# Shaping a nanobody against an ArsR-type helix-turn-helix protein

A phenylalanine ends the chain of this target, an HTH ArsR-type domain-containing protein from Chloroflexota. It shares the binding site with a helix bearing hydrophobic side chains and with several charged residues. Every complex described here was modelled, and every outcome is a prediction rather than a measurement.

Target: MTSATRKPTNVSMDESIKALLQSKVNSFIKWDLVRFFHDTPHAKDTADNIARYIGRDLRTVEHELESLVESDILLVERVSDMSVYYLINDSPTRELIHRFMEACHDRNFRVKVINQVIQAMQFSPRHDF

Starting nanobody: QVQLVESGGGLAQAGGSLRLSCAASGRTFSIELMAWFRQPPGKEREFVAAGWWREDITYYADSVKGRFTISRDNAKNTVYLQMNSLKPEDTAVYYCAAMVETPRGYPAEFAYWGQGTQVTVSS

Predicted structure:
Amino acid sequence: MTSATRKPTNVSMDESIKALLQSKVNSFIKWDLVRFFHDTPHAKDTADNIARYIGRDLRTVEHELESLVESDILLVERVSDMSVYYLINDSPTRELIHRFMEACHDRNFRVKVINQVIQAMQFSPRHDF
Amino acid sequence: QVQLVESGGGLAQAGGSLRLSCAASGRTFSIELMAWFRQPPGKEREFVAAGWWREDITYYADSVKGRFTISRDNAKNTVYLQMNSLKPEDTAVYYCAAMVETPRGYPAEFAYWGQGTQVTVSS
């Protein structure tokens, strides 16, 4: 196979990416947050500022940031009396996030992620949008 | 960019039917997914149904599966929600929302929302 577009089963839906989506990046806001930190890997900021940068509701962003800390994607640090969030400094995790973000350039991959998030919405009446 | 207008809400008796419409205008070529959400009195907004703009793939919340049907007419830039076997718990403001391709190509979010249409189901 000489194609630049790999077609194993899909472009980059290996087991690591499946696990990432199943338990960690399983909402639209988490997806947006991971992209923000991927695009600004030295970002270290408060939930209020991050919510402003990505155009999302602060309370919802706070919830999702805390979830990403619990799943070891982000770290949180206390600076004075404020909590600041930043991307975990773990090379395998950063490489996984990069592969996920690169796969998101492929429309078929994005459709699968959207389907997965919507499936989660089917089983929970309340979702952050 | 995209404007959404819901219509078709109103009063129904339990066991009855209503059909909601959501007319999209503006840059409708960018729409990827259309969805219906609802907000019951005093509760958080919840997912109802979604459908891809260009594919015949649809999704339903468990609470409405088998009773509600989402459909679309791309020539009219309109999505519909056929609500059958209505129950008092279906009482809510129903919102149409659109997910569009962003300038960055991802994030996928429902960026555009209609004003909502009230559905009331009496027991």
């Amino acid at each position: 196979m000489t194609s630049a577009t790999r077609k194993p089963t899909n472009v980059s839906m290996d087991e690591s990416i499946k696990a990432l989506l199943q338990s960690k990046v399983n909402s639209f806001i988490k997806w947006d947050l991971v992209r923000f930190f991927h695009d600004t890997p030295h970002a270290k900021d408060t939930a209020d500022n991050i919510a402003r940068y990505i155009g999302r509701d602060l309370r919802t962003v706070e919830h999702e940031l805390e979830s990403l800390v619990e799943s070891d994607i982000l770290l949180v640090e206390r600076v004075s009396d404020m909590s600041v969030y930043y991307l975990i400094n773990d090379s395998p995790t950063r490489e996984l996030i990069h592969r996920f973000m690169e796969a998101c350039h492929d429309r078929n991959f994005r459709v699968k992620v959207i389907n997965q998030v919507i499936q989660a919405m089917q089983f929970s009446p309340r979702h952050d949008f | 960019q995209v404007q959404l207008v819901e219509s078709g809400g109103g009063l129904a008796q339990a066991g009855g039917s209503l059909r909601l419409s959501c007319a999209a205008s503006g840059r409708t070529f960018s729409i990827e997914l259309m969805a219906w959400f609802r907000q019951p009195p005093g509760k958080e907004r919840e997912f109802v149904a979604a459908g891809w703009w260009r594919e015949d793939i649809t999704y339903y919340a468990d609470s409405v599966k088998g009773r509600f049907t989402i459909s679309r007419d791309n020539a009219k830039n309109t999505v519909y929600l056929q609500m059958n076997s209505l129950k008092p718990e279906d009482t809510a403001v129903y919102y149409c929302a659109a997910m569009v391709e962003t300038p960055r190509g991802y994030p996928a979010e429902f960026a555009y929302w209609g004003q909502g249409t009230q559905v009331t189901v009496s027991s």

Numbering runs sequentially along each chain, without an antibody numbering scheme. Each mutant was made from the best design so far and compared with it.

## 1. Positions 33, 108 and 110

The first mutant had arginine in place of Leu33, aspartate in place of Ala108 and tyrosine in place of Phe110. Leu33, in CDR1, had grazed the target's Ile114 and Ile118. In CDR3, Ala108 had rested against the target's Phe28, Trp31 and Ile114, and Phe110 against Phe28.

Predicted affinity fell sharply, and no reliable complex emerged. Two new charges beside hydrophobic surface were plausibly costly, though no single mutation could be blamed.

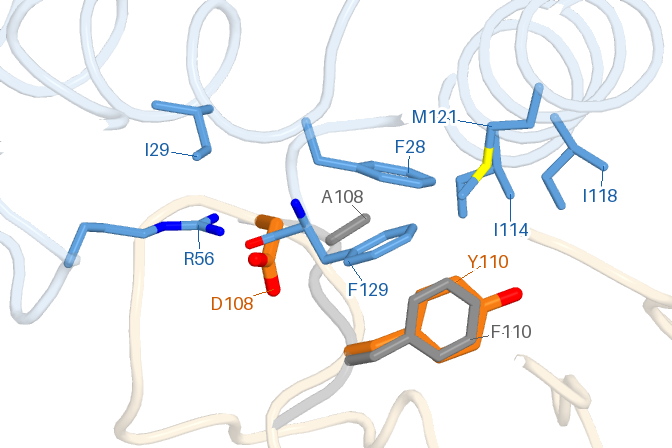
Aspartate in place of Ala108 and tyrosine in place of Phe110, laid onto the earlier pose near target Phe28 and Ile114, with old side chains gray, new ones orange and target residues blue. Throughout, dashed lines are the polar contacts of just the one model drawn; the text follows the consensus of the predictions, so the two can differ.

## 2. Positions 105, 106 and 109

CDR3 received serine in place of Gly105 and lysines in place of Tyr106 and Glu109. Gly105 had brushed the target's Arg110, and Tyr106 had leaned on its Arg35. Glu109 had formed a salt bridge with target Arg56 while lying near the like-charged Asp32.

Predicted affinity held about level, and the starting design stayed. Ser105 made a backbone hydrogen bond to Arg35, which Lys106 scarcely reached. Lys109 sat beside Arg56, perhaps trading one repulsion for another.

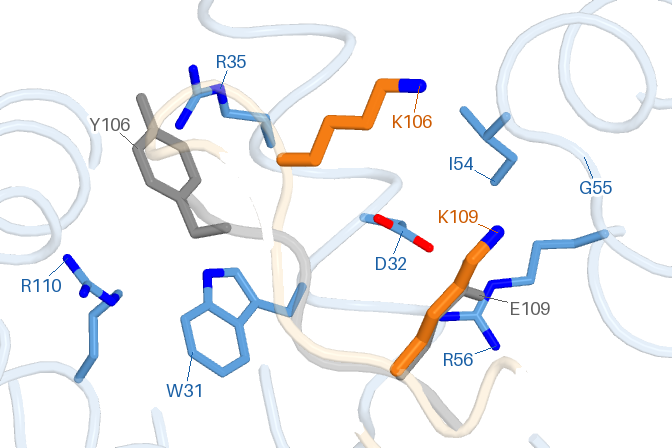
Lysines in place of Glu109 and Tyr106, with target Asp32, Arg35 and Arg56.

## 3. Positions 99, 107 and 109

This mutant carried arginine in place of Met99, glycine in place of Pro107 and serine in place of Glu109. Met99 had contacted the target's Phe28 and Ile114, Pro107 its Asp32 and Arg35, and Glu109 its Arg56.

It was expected to be a stronger binder, and all three mutations were carried forward. Arg99 lay against target Trp31, Gly107 only skimmed Arg35, and Ser109 hydrogen-bonded to both Asp32 and Arg56. A neutral hydroxyl may suit a spot between opposite charges, although its contribution was not isolated.

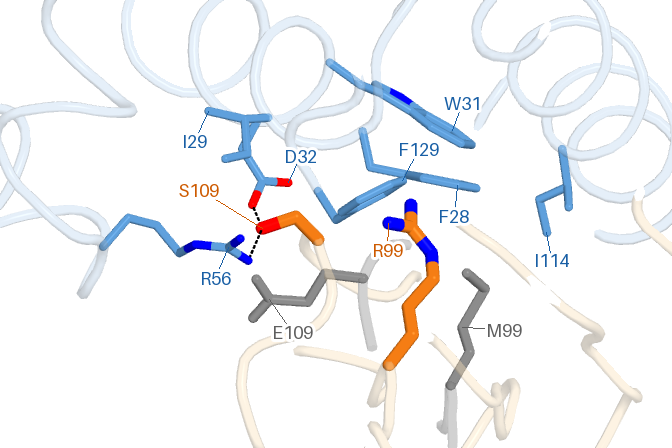
Serine in place of Glu109 and arginine in place of Met99, with target Trp31, Asp32 and Arg56.

## 4. Position 59

Methionine went in place of Tyr59 in CDR2. The tyrosine had covered the target's Ile114, Asn115 and Ile118 and hydrogen-bonded to the backbone of its Val111.

Predicted affinity dropped steeply. Met59 touched the same three side chains but lacked the hydrogen bond, suggesting that hydrophobic contact alone could not replace a rigid, hydroxyl-bearing ring.

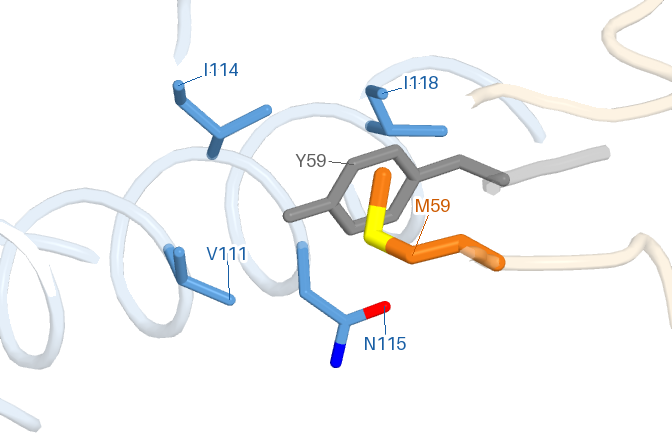
Methionine in place of Tyr59, with target Val111, Ile114, Asn115 and Ile118.

## 5. Position 99

Next came proline in place of Arg99, which had lain against the target's Trp31.

The mutant was expected to be a much weaker binder and gave no dependable pose. Proline restricts the backbone and lacks an amide hydrogen, so it may have distorted the base of CDR3.

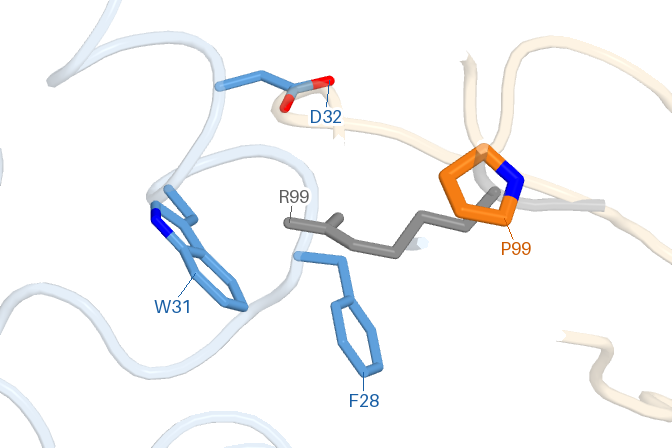
Proline in place of Arg99, laid onto the earlier pose near target Phe28, Trp31 and Asp32.

## 6. Positions 32, 57 and 59

Here serine stood in place of the binder's Glu32, tyrosine in place of Ile57 and isoleucine in place of Tyr59. Glu32 had paired with the target's Arg110, Ile57 had touched its Val111, and Tyr59 had spanned Val111 to Ile118.

Predicted affinity fell a long way, with no convincing complex. Removing a salt bridge and the Tyr59 ring together left the cause uncertain.

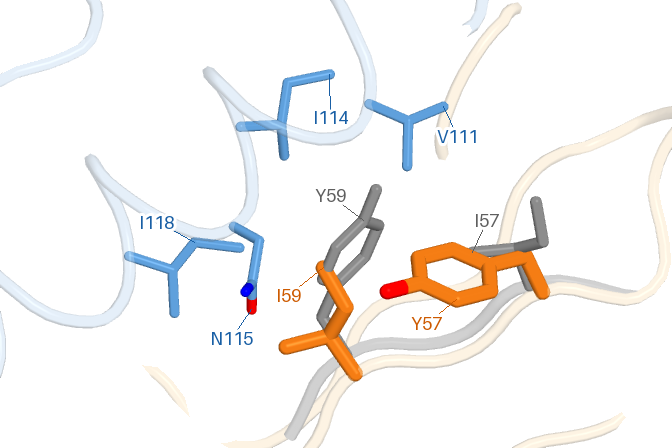
Isoleucine in place of Tyr59 and tyrosine in place of Ile57, with target Val111, Ile114, Asn115 and Ile118.

## 7. Positions 59, 104 and 109

The mutations were serine in place of Tyr59, phenylalanine in place of Arg104 and threonine in place of Ser109. Tyr59 had lain along the target's Ile114 helix, Arg104 had formed a salt bridge with its Asp39, and Ser109 had linked its Asp32 and Arg56.

A much weaker binder was predicted. Ser59 hydrogen-bonded to target Asn115, Phe104 met Arg35, and Thr109 added contacts with Phe28 and Ile29. These apparently could not repay the lost ring and salt bridge.

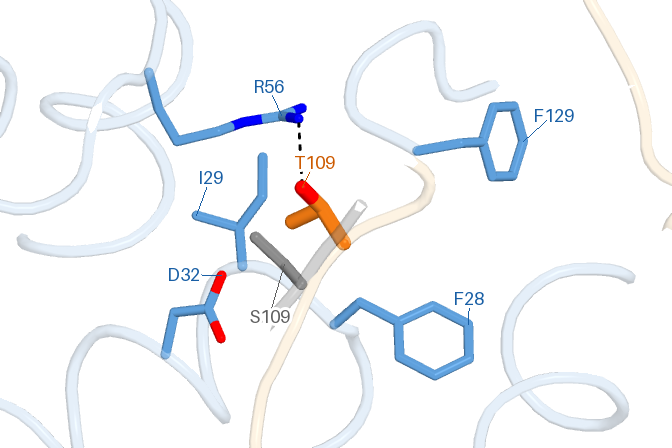
Threonine in place of Ser109, with target Phe28, Ile29, Asp32 and Arg56.

## 8. Positions 54, 59 and 106

This mutant had lysine in place of Arg54 and serines in place of Tyr59 and Tyr106. Arg54 had made no lasting contact. Tyr59 had covered the Ile114 helix, and Tyr106 the target's Arg35, Cys104, His105 and Arg110.

Predicted affinity fell. Lys54 stayed free, and both serines only grazed the target, so the loss of two broad rings was the likely cost.

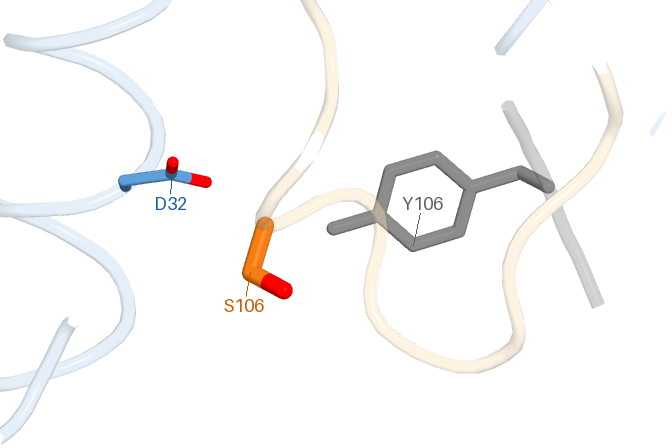
Serine in place of Tyr106 near target Asp32, with the old binder laid onto the new pose.

## 9. Position 59

Isoleucine alone went in place of Tyr59, the ring over the target's Ile114, Asn115 and Ile118.

Predicted affinity declined greatly. Ile59 kept only the Asn115 contact. Like methionine and serine, it offered no flat ring and missed the Val111 backbone, which probably mattered in this pose.

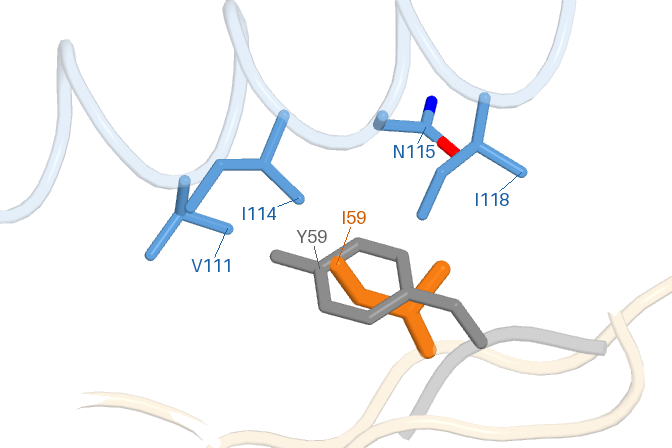
Isoleucine in place of Tyr59, with target Val111, Ile114, Asn115 and Ile118.

## 10. Position 111

Tyrosine was put in place of the binder's Ala111, a CDR3 residue with no persistent target contact.

Predicted affinity was essentially unchanged, and the mutation was not kept. Tyr111 reached the target's Gly55 and Arg56, while Ser109 lost its packing against Asp32, so gains and losses may have cancelled.

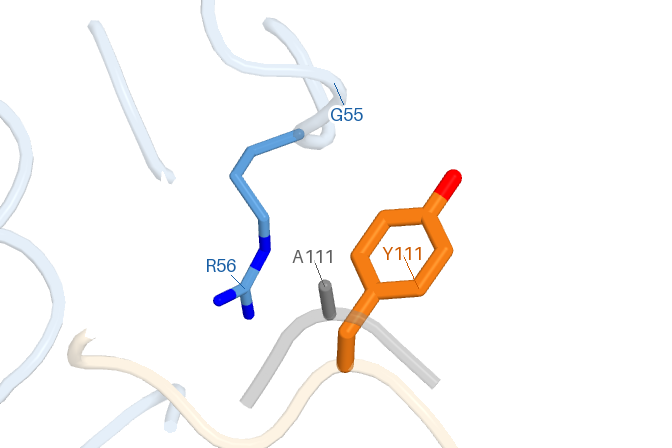
Tyrosine in place of Ala111, with target Gly55 and Arg56.

## 11. Position 33

Lysine went in place of Leu33, which by now sat against the target's Ile114.

The mutant was expected to be a far weaker binder and yielded no trustworthy pose. Burying a charge against isoleucine is unfavorable, which could also account for the earlier result with arginine here.

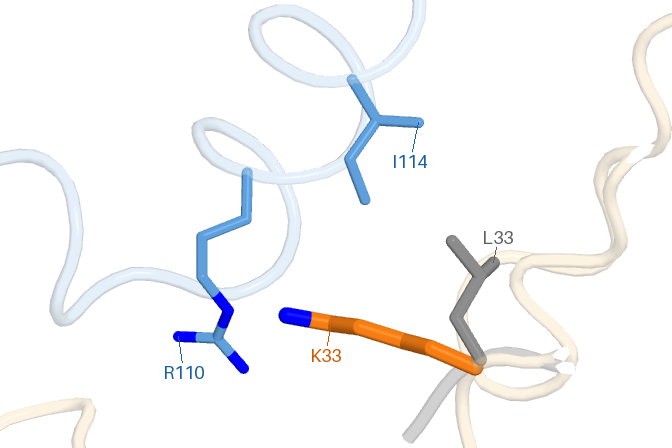
Lysine in place of Leu33, laid onto the earlier pose near target Arg110 and Ile114.

## 12. Position 52

CDR2 received isoleucine in place of Trp52, which had contacted the target's Arg107, Arg110, Val111 and Ile114.

Predicted affinity rose sharply, and this became the best design so far. Ile52 touched only Ile114, but the pose shifted: binder Leu33 gained the target's Phe28 and terminal Phe129, and binder Ala35 also met Phe129. Tyr59 kept its packing but lost its hydrogen bond, so that bond was dispensable in this arrangement. The bulky indole may have prevented the nanobody from settling this way.

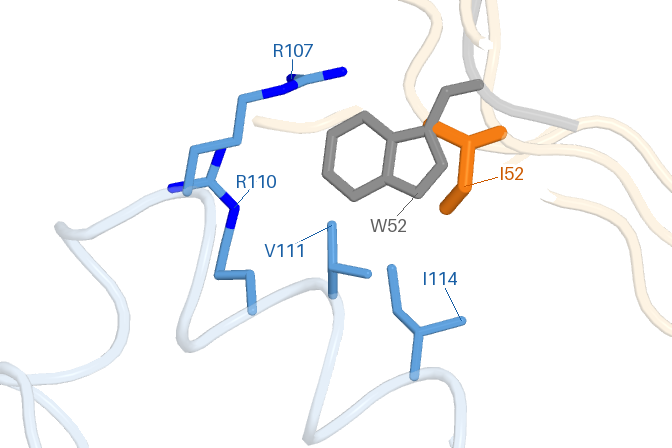
Isoleucine in place of Trp52, with target Arg107, Arg110, Val111 and Ile114.

## 13. Position 99

Histidine was tried in place of Arg99. In the shifted pose, the arginine had touched the target's Phe28 and Phe129, paired with Asp32 and hydrogen-bonded to the Phe129 backbone, despite lying near Arg35 and Arg56.

Predicted affinity fell heavily. His99 merely brushed Ile114, the pose moved again, and Leu33 and Ala35 lost Phe129. Histidine, shorter and mostly neutral, probably could not span the same partners.

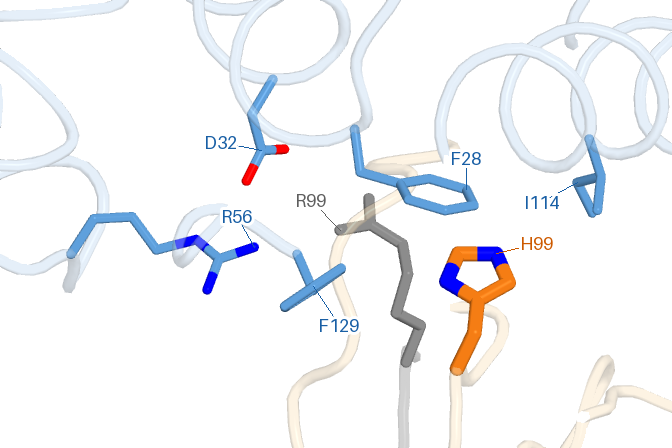
Histidine in place of Arg99, with target Phe28, Asp32, Ile114 and Phe129.

## 14. Positions 101, 108 and 111

This mutant combined glycine in place of Glu101, valine in place of Ala108 and tyrosine in place of Ala111. Glu101 had formed a salt bridge with target Arg110. Ala108 had skimmed the target's Tyr53 to Gly55, and Ala111 its Arg56 and Phe129.

It was expected to be a much weaker binder. Val108 met Asp32 and Arg35, and Tyr111 hydrogen-bonded to Asp32 and Arg56. However, the salt bridge vanished, and framework Phe37 and Phe47 lost target His127. Either loss could have outweighed the gains.

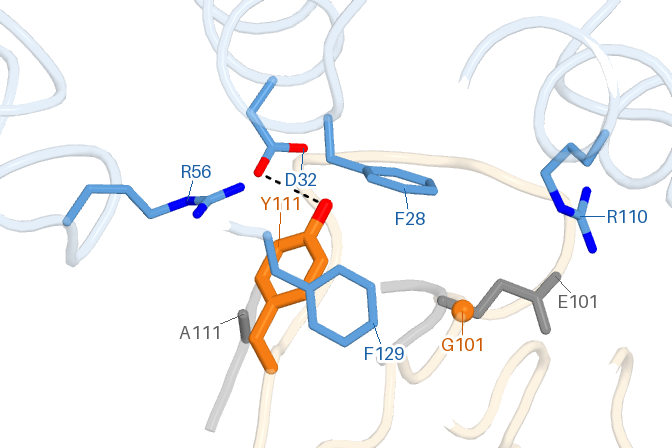
Tyrosine in place of Ala111 and glycine in place of Glu101, with target Asp32, Arg56, Arg110 and Phe129.

## 15. Positions 57, 107 and 110

The mutations were histidine in place of Ile57, alanine in place of Gly107 and valine in place of Phe110. Ile57 had grazed target Val111, Gly107 had made a backbone-to-backbone hydrogen bond with target Tyr53, and Phe110 had covered the target's Asp32 and Arg35.

Predicted affinity fell. His57 settled against Val111, but Ala107 lost the hydrogen bond and Val110 made no stable contact. Either CDR3 mutation might have been responsible.

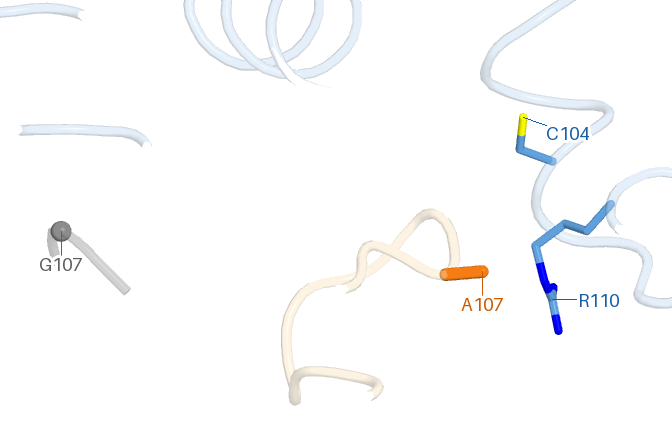
Alanine in place of Gly107 near target Cys104 and Arg110, with the old binder laid onto the new pose.

## What this target wants from a binder

The best design overall was mutant 12, carrying Ile52, Arg99, Gly107 and Ser109. It was expected to be a far stronger binder than the starting nanobody.

Final nanobody: QVQLVESGGGLAQAGGSLRLSCAASGRTFSIELMAWFRQPPGKEREFVAAGIWREDITYYADSVKGRFTISRDNAKNTVYLQMNSLKPEDTAVYYCAARVETPRGYGASFAYWGQGTQVTVSS

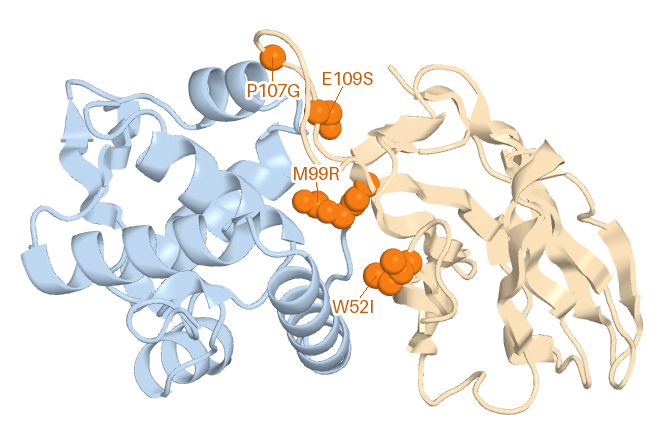
The whole final complex, with the target pale blue, the binder pale orange and side chains that differ from the start as orange spheres.

The predictions favored surrounding the target's Phe129 with the binder's Leu33, Ala35, Phe37, Ala97 and Trp113, while framework Phe47 covered the target's Ile118, Met121 and His127. Along the target's Ile114 helix, they favored leucine at binder position 33, isoleucine over tryptophan at 52, and tyrosine at 59.

The long, positive Arg99 reached the target's Asp32 and Phe129. Other features had less direct support because they were never changed alone: binder Glu32 and Glu101 pairing with target Arg110, Gly107 and Ser109 bonding to the target backbone, and Phe110 covering Asp32 and Arg35.

The predictions disfavored a positive charge at binder position 33, proline or histidine at 99, and the nonaromatic replacements tried at 59. Extra local contacts were no guarantee of higher predicted affinity, and the single mutation that raised it sharply made a side chain smaller.